The surface covered by this binder lay near the N-terminus of its target, where a helical stretch rich in nonpolar side chains and a more polar helix were flanked by loops carrying charged residues. The target was an RNA polymerase sigma-70 region 2 domain-containing protein from Eubacterium sp. An11, and the binder was an antibody Fv. Every structure and binding outcome here was computed, and none was measured.

The target sequence: MSLYMKGFITILQMGRKTMKDVQIIELFWQRDETALTEVENKYANYCFAIVWKILMNREDSEECVNNTWLAAWSTIPPKRPSILSNFLGRITRKFAISNLRKNTRTKGRICI

The starting heavy and light chains: VH: QVQLQQSGPELVRPGASVKMSCKASGYTFTDFPMHWVKQRPGQALEWIGMINPDDGETTLNQKFRGKATLNVDKSSNTAYMQLSSLTSEDSAVYYCARGVTVLKYWGQGTTLTVSS VL: DIQMTQSPASLSASVGETVTITCRASENIGKRLTWYQQKQGKSPQLLVYNADNLAEGVPSRFSGSGSGTQFSLKINSLQPEDFGGYFCQHYSSVPSTFGGGTKLEVK

The two are predicted to dock like this:
Amino acid sequence: MSLYMKGFITILQMGRKTMKDVQIIELFWQRDETALTEVENKYANYCFAIVWKILMNREDSEECVNNTWLAAWSTIPPKRPSILSNFLGRITRKFAISNLRKNTRTKGRICI
Amino acid sequence: QVQLQQSGPELVRPGASVKMSCKASGYTFTDFPMHWVKQRPGQALEWIGMINPDDGETTLNQKFRGKATLNVDKSSNTAYMQLSSLTSEDSAVYYCARGVTVLKYWGQGTTLTVSS
Amino acid sequence: DIQMTQSPASLSASVGETVTITCRASENIGKRLTWYQQKQGKSPQLLVYNADNLAEGVPSRFSGSGSGTQFSLKINSLQPEDFGGYFCQHYSSVPSTFGGGTKLEVK
């Protein structure tokens, strides 16, 4: 999914760095896989910072961020977030906490 | 409810210019690009270009460079297209349409007739 | 530019028949293809987006299929209101281009 090639959308942006959230959400609703490229372009650093504070592990954090895009793909539609960054942040944090619990369970130091 | 209301039919002479409008309602005008499409009988529809109302940036089909100019007026929620140096080849129905990529909402069309 | 070749250019059919219209892209466009219906003298109306997703309010007798370069629109059990024009559009690159259209007429 993160290897999705850019298409028509990127050319149409006329040199803008990132797309407006409402346009990204429309791409998700239209099942245009470019949505994944655009959301990653805009929010990867934001989501990574959230996960990094919890996990402090690059590979695990990158995995959680990538899973965030896939979860967004599966839930938009029918979801239509009013604040896309909050929606993505909640998903990313959930994956990070789940990863943390798996790691602590494996080491046997913390109850589930 | 999204609506795109286009200006009325135009009858002009060759060599003149024309400016047609597309008034948007039922959504936040600056949130979505506006596209323009040309339709001549017996020919495929042609994508002219698009404009982002937020910053006024345009992308034109190279075929229409020098022919079409796209503008918006944010205060009136209206998109404009100007066609210059008109010839009989410019006689067509012109549509505005809203969308990022998929054109779900279309205006009713503006008929342009270029006649001597 | 990507060329869209649509066939047939015209098609005669009776109410109750099933018809298929095709579009071929000159290069791979993935699933970035829409289908529109246009009645005489009216604006286009979206039928299918992303090759195979029905737009809201479109009857289930319509279906789209395909990916890459070959795409089809199928209309099962034609109704009187289905006669008119149909065309495809790609949105894979600039400029976006349209198929030449299909006129669906009552036999």

Numbering ran sequentially along each chain, without a standard antibody scheme. A script chose the swaps, and each mutant was built on, and compared with, the best design so far, which we will call the working design.

## Heavy Phe32Asn/light Arg32Ile

We began with a swap on each chain. Heavy Phe32, in CDR-H1, rested against the target's Val22 and Glu26. Light Arg32, in CDR-L1, formed a salt bridge with target Asp32 and a hydrogen bond with Thr34.

The Phe32Asn/Arg32Ile mutant showed far poorer predicted binding, and it could not be placed reliably on the target. Losing an aromatic ring, a charge pair or both could have been responsible.

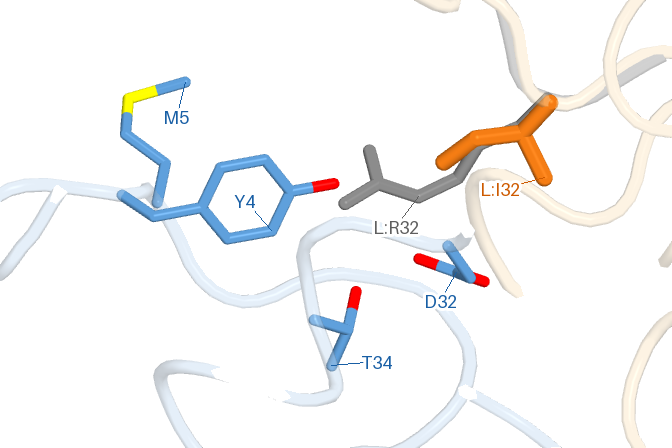
Light Arg32Ile is overlaid on the earlier pose near target Asp32 and Thr34, with the old side chain gray, the new one orange and target residues blue. Throughout, dashed lines are the polar contacts of just the one model drawn; the description keeps to bonds found in a majority of the models.

## Light Ser93Leu/Ser96Tyr

Both serines sat in CDR-L3. Ser93 only grazed target Phe8, while Ser96 packed against it.

For Ser93Leu/Ser96Tyr, the predicted binding verdict was neutral, and the starting design stayed. Neither larger side chain found a steady contact. Light Tyr91 also lost Phe8, heavy Met50 lost Leu12, and light Arg32 lost its bond to Thr34. The contacts did not explain why these losses cost so little.

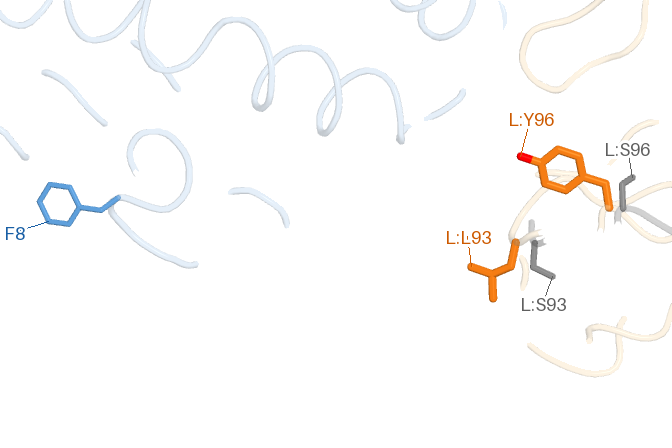
Light Ser93Leu/Ser96Tyr is shown with target Phe8.

## Heavy Pro33Ser

Heavy Pro33, in CDR-H1, made only a glancing contact with target Gln23.

The Pro33Ser mutant was predicted to bind much less tightly than the working design, and no trustworthy pose emerged. So faint a contact could hardly account for that. Proline restricts the backbone, so it may have held the loop in shape for its neighbors.

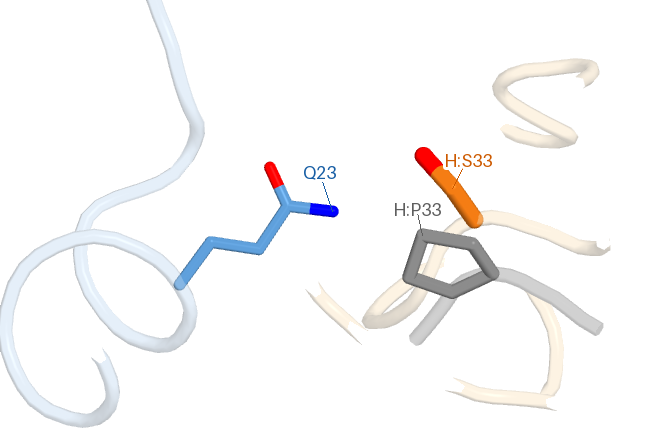
Heavy Pro33Ser is shown with target Gln23.

## Heavy Val100Leu

In CDR-H3, heavy Val100 lay against Gln23, Glu26 and Leu27 on the target's more polar helix.

When Val100Leu was evaluated, the computed call was favorable, and this became the working design. Leucine kept Gln23 and Leu27, gave up Glu26, and reached Ile9 and Leu12. Its extra carbon apparently let it span the two helical stretches and bury more nonpolar surface.

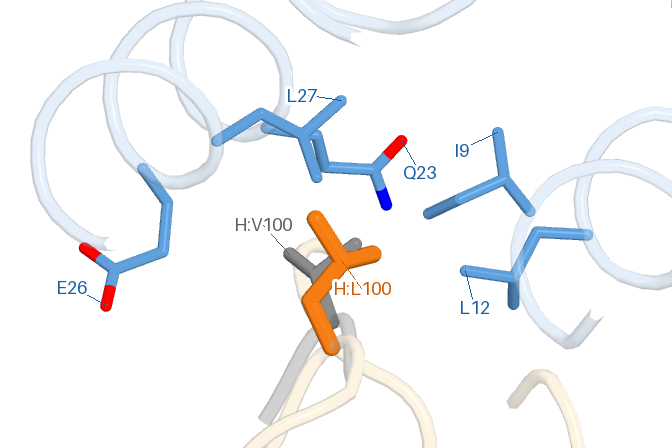
Heavy Val100Leu is shown among target Ile9, Leu12, Gln23, Glu26 and Leu27.

## Heavy Pro33Lys

In the new working design, heavy Pro33 packed against target Leu12.

Predicted affinity after Pro33Lys stood below that of the working design. Lysine merely brushed Leu12, and light Arg32 lost its hydrogen bond to Thr34. A flexible, charged side chain was probably a poor substitute for a compact ring, both in covering leucine and in bracing the loop.

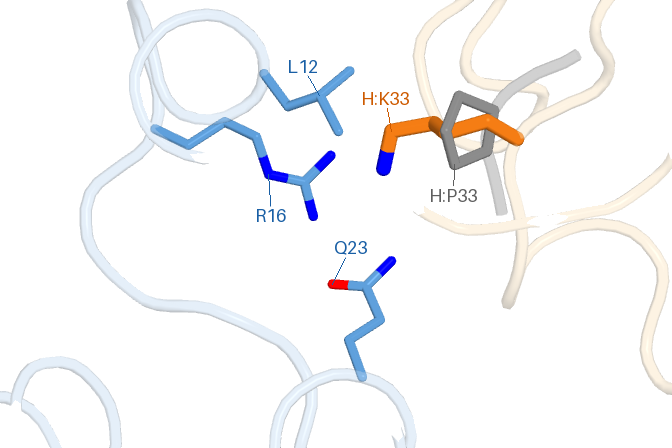
Heavy Pro33Lys is shown with target Leu12, Arg16 and Gln23.

## Heavy Asp31Glu/Phe32Tyr

Heavy Asp31, in CDR-H1, formed a salt bridge with target Lys20, packed on Val22 and made a backbone hydrogen bond to Gln23. Next door, heavy Phe32 covered Val22 and Glu26.

Asp31Glu/Phe32Tyr was expected to weaken binding greatly, and the model offered no dependable pose. These swaps added only a methylene and a hydroxyl, which suggested a close fit here, though neither could be blamed individually.

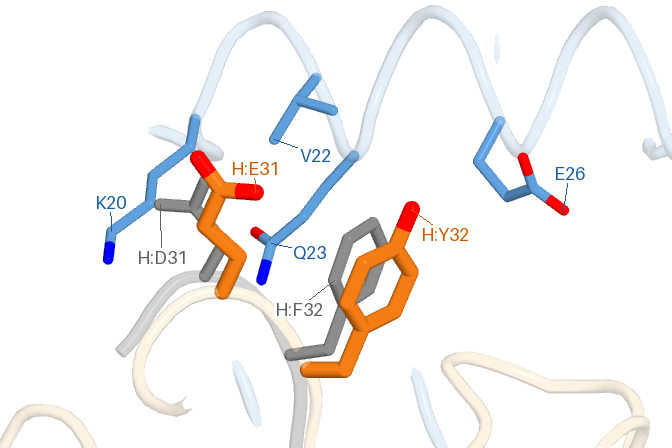
Heavy Asp31Glu/Phe32Tyr is shown with target Lys20, Val22, Gln23 and Glu26.

## Heavy Asn52Tyr/light Arg32Met

Heavy Asn52, in CDR-H2, lightly touched target Leu12 and Arg16. Light Arg32 still held target Asp32 and Thr34.

The Asn52Tyr/Arg32Met mutant showed poorer predicted binding. The tyrosine settled against Arg16, but the methionine had no lasting partner. Methionine could not replace arginine's polar bonds, and that loss may have outweighed the new packing, although the tyrosine could also have done harm.

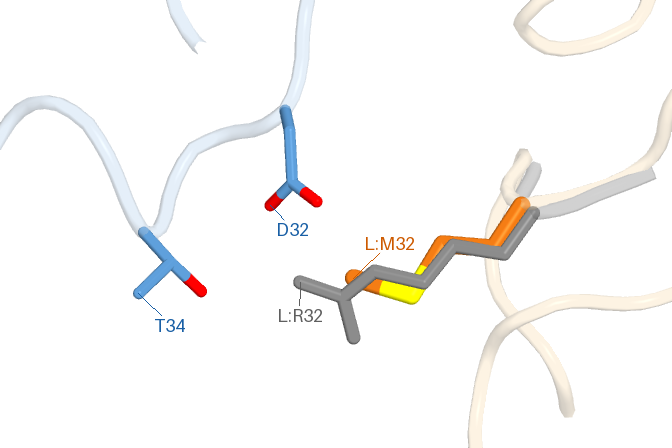
Light Arg32Met is shown with target Asp32 and Thr34.

## Heavy Leu100Ile/light Tyr49Thr

Heavy Leu100 contacted target Ile9, Leu12, Gln23 and Leu27. Light Tyr49, a framework residue, packed on target Gln30 and hydrogen-bonded to the backbone of Trp29.

Looking at Leu100Ile/Tyr49Thr, the computed verdict was neutral, and neither swap was kept. The pose shifted. Isoleucine lost Ile9 but added Met19 and Glu26, threonine bonded to the Gln30 backbone, and light Glu56 reached Trp29. Meanwhile heavy Thr101 lost Ile9, and light Arg32 released Asp32 and Thr34. Gains and losses seemed to balance.

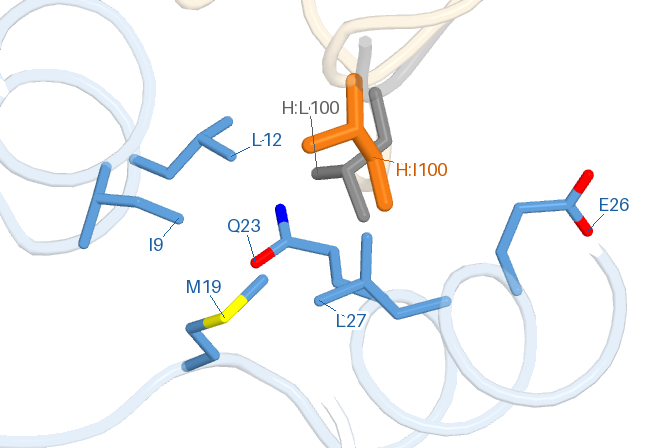
Heavy Leu100Ile is shown among target Ile9, Leu12, Met19, Gln23, Glu26 and Leu27.

## Heavy Leu100Ser

Here heavy Leu100 was changed alone, in its place among target Ile9, Leu12, Gln23 and Leu27.

The Leu100Ser mutant was predicted to bind far less tightly than the working design, with no convincing placement on the target. Serine, small and polar, presumably left unfilled the space that valine, leucine and isoleucine had each occupied.

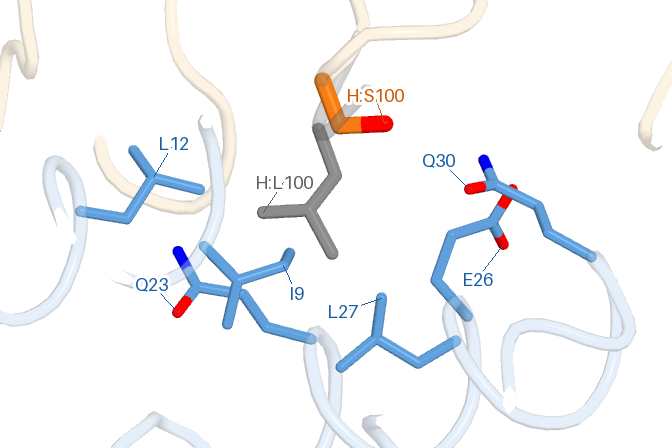
Heavy Leu100Ser is overlaid on the earlier pose near target Ile9, Leu12, Gln23 and Leu27.

## Light Arg32Tyr/Ser92Lys

Light Arg32 paired with target Asp32 and bonded to Thr34, while light Ser92, in CDR-L3, skimmed target Gly7.

On evaluation, the predicted effect of Arg32Tyr/Ser92Lys was favorable, and both swaps entered the working design. Tyrosine hydrogen-bonded to Asp32 and packed against it, lysine still only skimmed Gly7, and heavy Leu100 gained Glu26. Unlike isoleucine or methionine, tyrosine offered a donor as well as a broad ring, so a salt bridge seemed unnecessary. The lysine's share of the gain was not isolated.

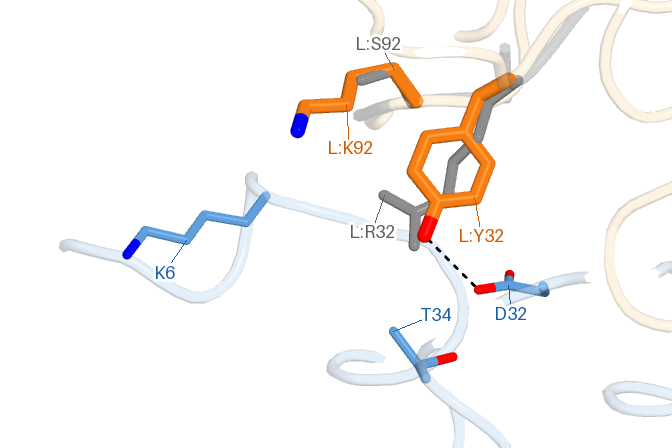
Light Arg32Tyr/Ser92Lys is shown with target Lys6, Asp32 and Thr34.

## Heavy Leu100Asn/light Ser93Asp

Heavy Leu100 now touched target Ile9, Leu12, Gln23, Glu26 and Leu27. Light Ser93 lay loosely along the target from Met5 to Phe8.

Computed affinity after Leu100Asn/Ser93Asp fell far below that of the working design, and the pose was unresolved. Asparagine is close to leucine in size, but its amide is costly to bury. That fitted the serine result, though the aspartate may have contributed.

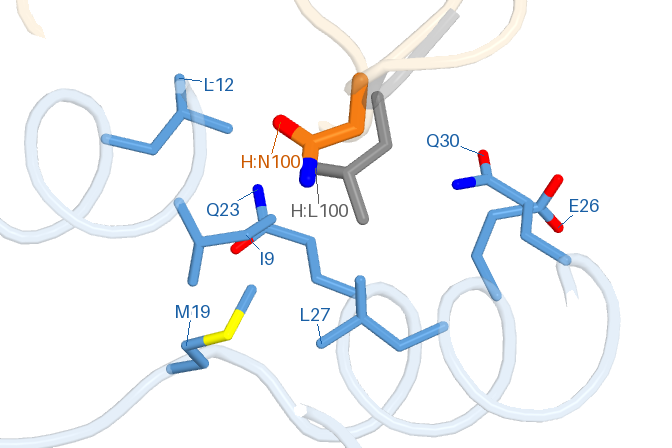
Heavy Leu100Asn is overlaid on the earlier pose near target Ile9, Leu12, Gln23 and Leu27.

## Heavy Leu100Tyr

This swap put an aromatic ring where heavy Leu100 bridged target Ile9 and Leu12 to Gln23, Glu26 and Leu27.

Leu100Tyr was expected to weaken binding sharply, and no credible complex was obtained. The rigid ring and its hydroxyl were probably too much for a space that suited branched aliphatic side chains.

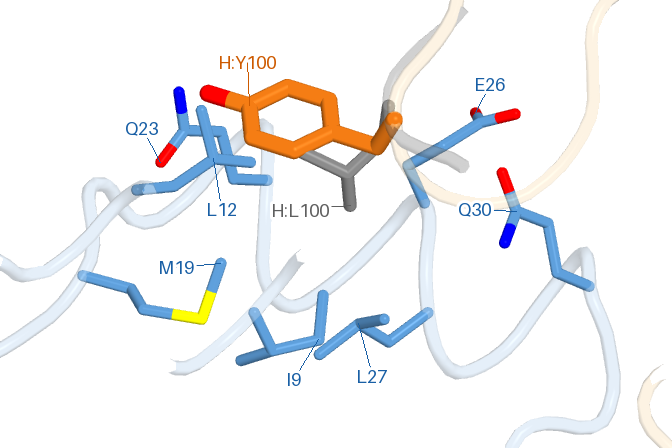
Heavy Leu100Tyr is overlaid on the earlier pose near target Ile9, Leu12, Gln23 and Leu27.

## Heavy Asp31Met

We returned to heavy Asp31, with its salt bridge to target Lys20, packing on Val22 and backbone bond to Gln23.

The Asp31Met mutant showed much poorer predicted binding and could not be positioned with confidence. Methionine removed the charge and added length. Since glutamate had also fared badly, albeit alongside Phe32Tyr, a short acidic side chain seemed the best match.

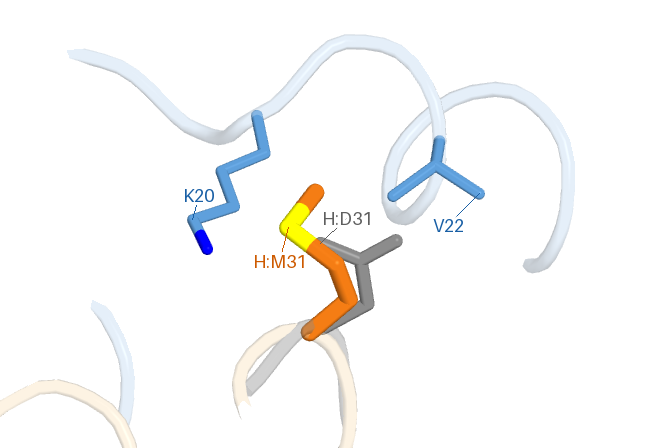
Heavy Asp31Met is overlaid on the earlier pose near target Lys20 and Val22.

## Heavy Pro33Ile

Heavy Pro33, still resting on target Leu12, was exchanged for another nonpolar residue.

For Pro33Ile, the predicted verdict was strongly unfavorable. Isoleucine kept the Leu12 contact, but neighboring heavy Phe32 lost Val22. With serine and lysine also predicted to do worse, proline's hold on the loop looked more important than its greasiness.

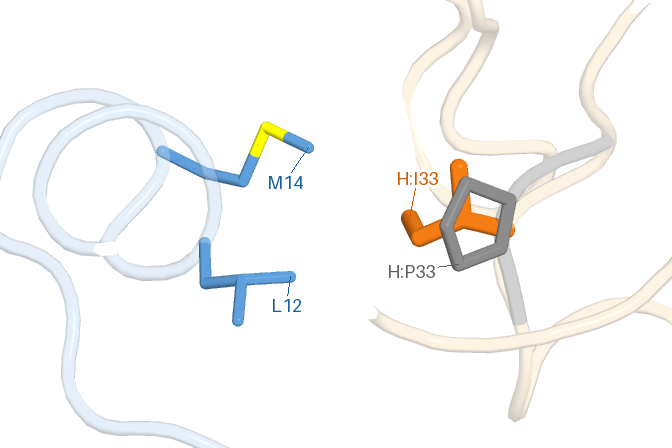
Heavy Pro33Ile is shown with target Leu12 and Met14.

## Light Tyr49Phe/Ser93Ile

Light Tyr49 packed on target Gln30 and bonded to the Trp29 backbone. Light Ser93 had only faint contacts from Met5 to Phe8.

The Tyr49Phe/Ser93Ile mutant was predicted to bind more tightly than the working design, and it took over that role. Phenylalanine kept Gln30 without the hydrogen bond, and isoleucine packed against target Lys6. Covering that lysine's hydrocarbon portion may have helped, but neither swap was tested alone. Leucine at 93, paired with Ser96Tyr, had found no such contact.

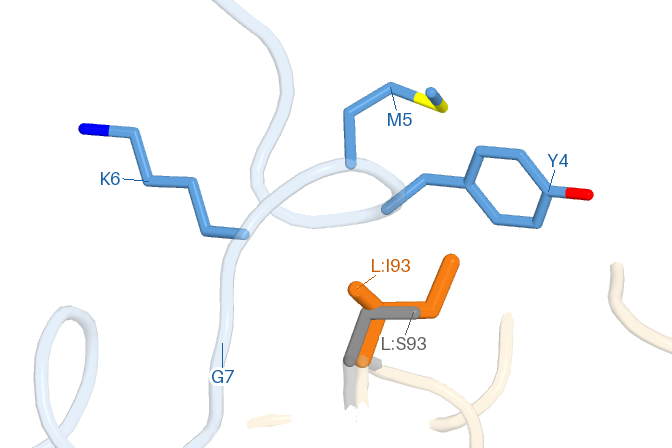
Light Ser93Ile is shown with target Tyr4, Met5, Lys6 and Gly7.

## Heavy Asp55Glu

Heavy Asp55, in CDR-H2, formed a salt bridge with target Arg16.

Asp55Glu was evaluated, and the computed call was neutral, so aspartate stayed. The longer glutamate paired with target Lys17 instead. With adjacent basic residues available on this loop, one salt bridge apparently stood in for another.

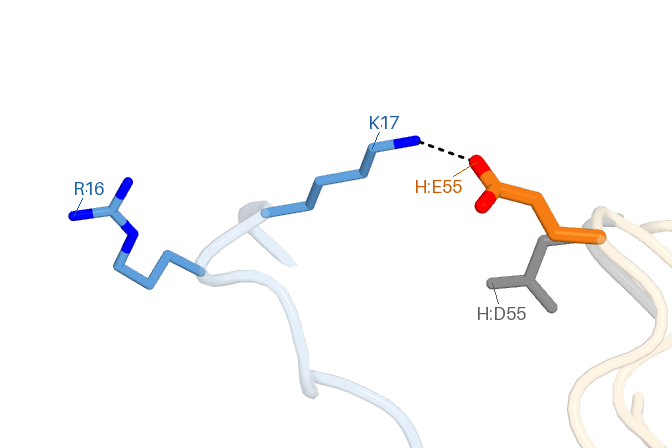
Heavy Asp55Glu is shown with target Arg16 and Lys17.

## Light Val94Arg

Light Val94, in CDR-L3, packed against target Phe8 and Ile11, and its backbone hydrogen-bonded to that of Lys6.

Predicted affinity after Val94Arg stood far below that of the working design. Arginine held no stable contact, and the pose moved. Heavy Pro33 lost Leu12, while heavy His35 and Trp47 lost Phe8. A long, charged side chain probably could not fit this nonpolar patch, and so disturbed both chains' packing.

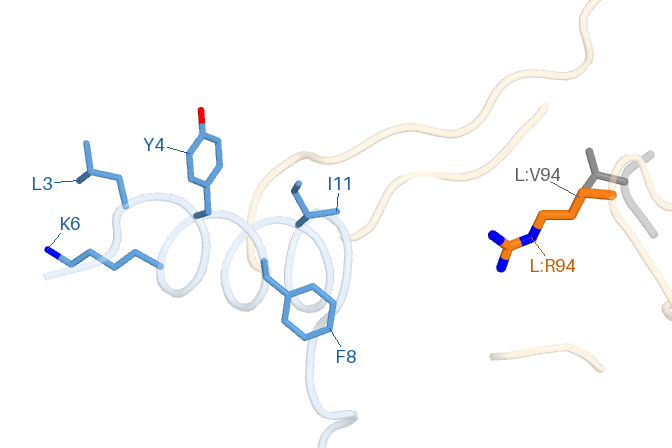
Light Val94Arg is shown with target Leu3, Tyr4, Lys6, Phe8 and Ile11.

The best design overall therefore carried heavy Val100Leu and light Arg32Tyr/Tyr49Phe/Ser92Lys/Ser93Ile. It was predicted to bind far better than the start, although its modelled interface was only moderately confident.

Its sequence: VH: QVQLQQSGPELVRPGASVKMSCKASGYTFTDFPMHWVKQRPGQALEWIGMINPDDGETTLNQKFRGKATLNVDKSSNTAYMQLSSLTSEDSAVYYCARGLTVLKYWGQGTTLTVSS VL: DIQMTQSPASLSASVGETVTITCRASENIGKYLTWYQQKQGKSPQLLVFNADNLAEGVPSRFSGSGSGTQFSLKINSLQPEDFGGYFCQHYKIVPSTFGGGTKLEVK

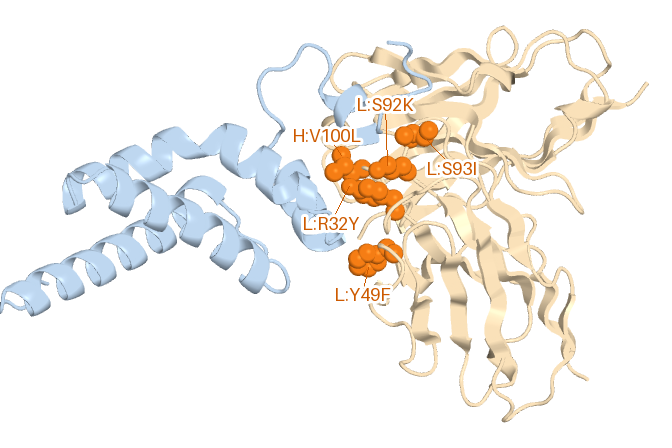
The whole final complex is shown with the target pale blue, the binder pale orange and the side chains that differ from the start as orange spheres.

So what did this target want from a binder? The predictions favored nonpolar cover for its Phe8, Ile9, Ile11 and Leu12, supplied by light Val94 and by heavy residues including Trp47, Met50 and Thr101. At heavy 100 they favored a medium-sized aliphatic side chain, with leucine improving on valine and reaching from target Ile9 to Leu27. In CDR-H1 they favored keeping Asp31 against target Lys20, Phe32 against Val22 and Glu26, and Pro33 as the likely brace.

Around that core, the modelled interface suited an acid at heavy 55 facing target Arg16 or Lys17, and a hydrogen-bond donor such as tyrosine at light 32 facing target Asp32. Phenylalanine at light 49 on target Gln30 and isoleucine at light 93 on Lys6 were favored as a pair. The things to avoid, by these predictions, were polar or aromatic side chains at heavy 100, arginine at light 94, and changes to heavy 31 through 33, even ones that looked conservative.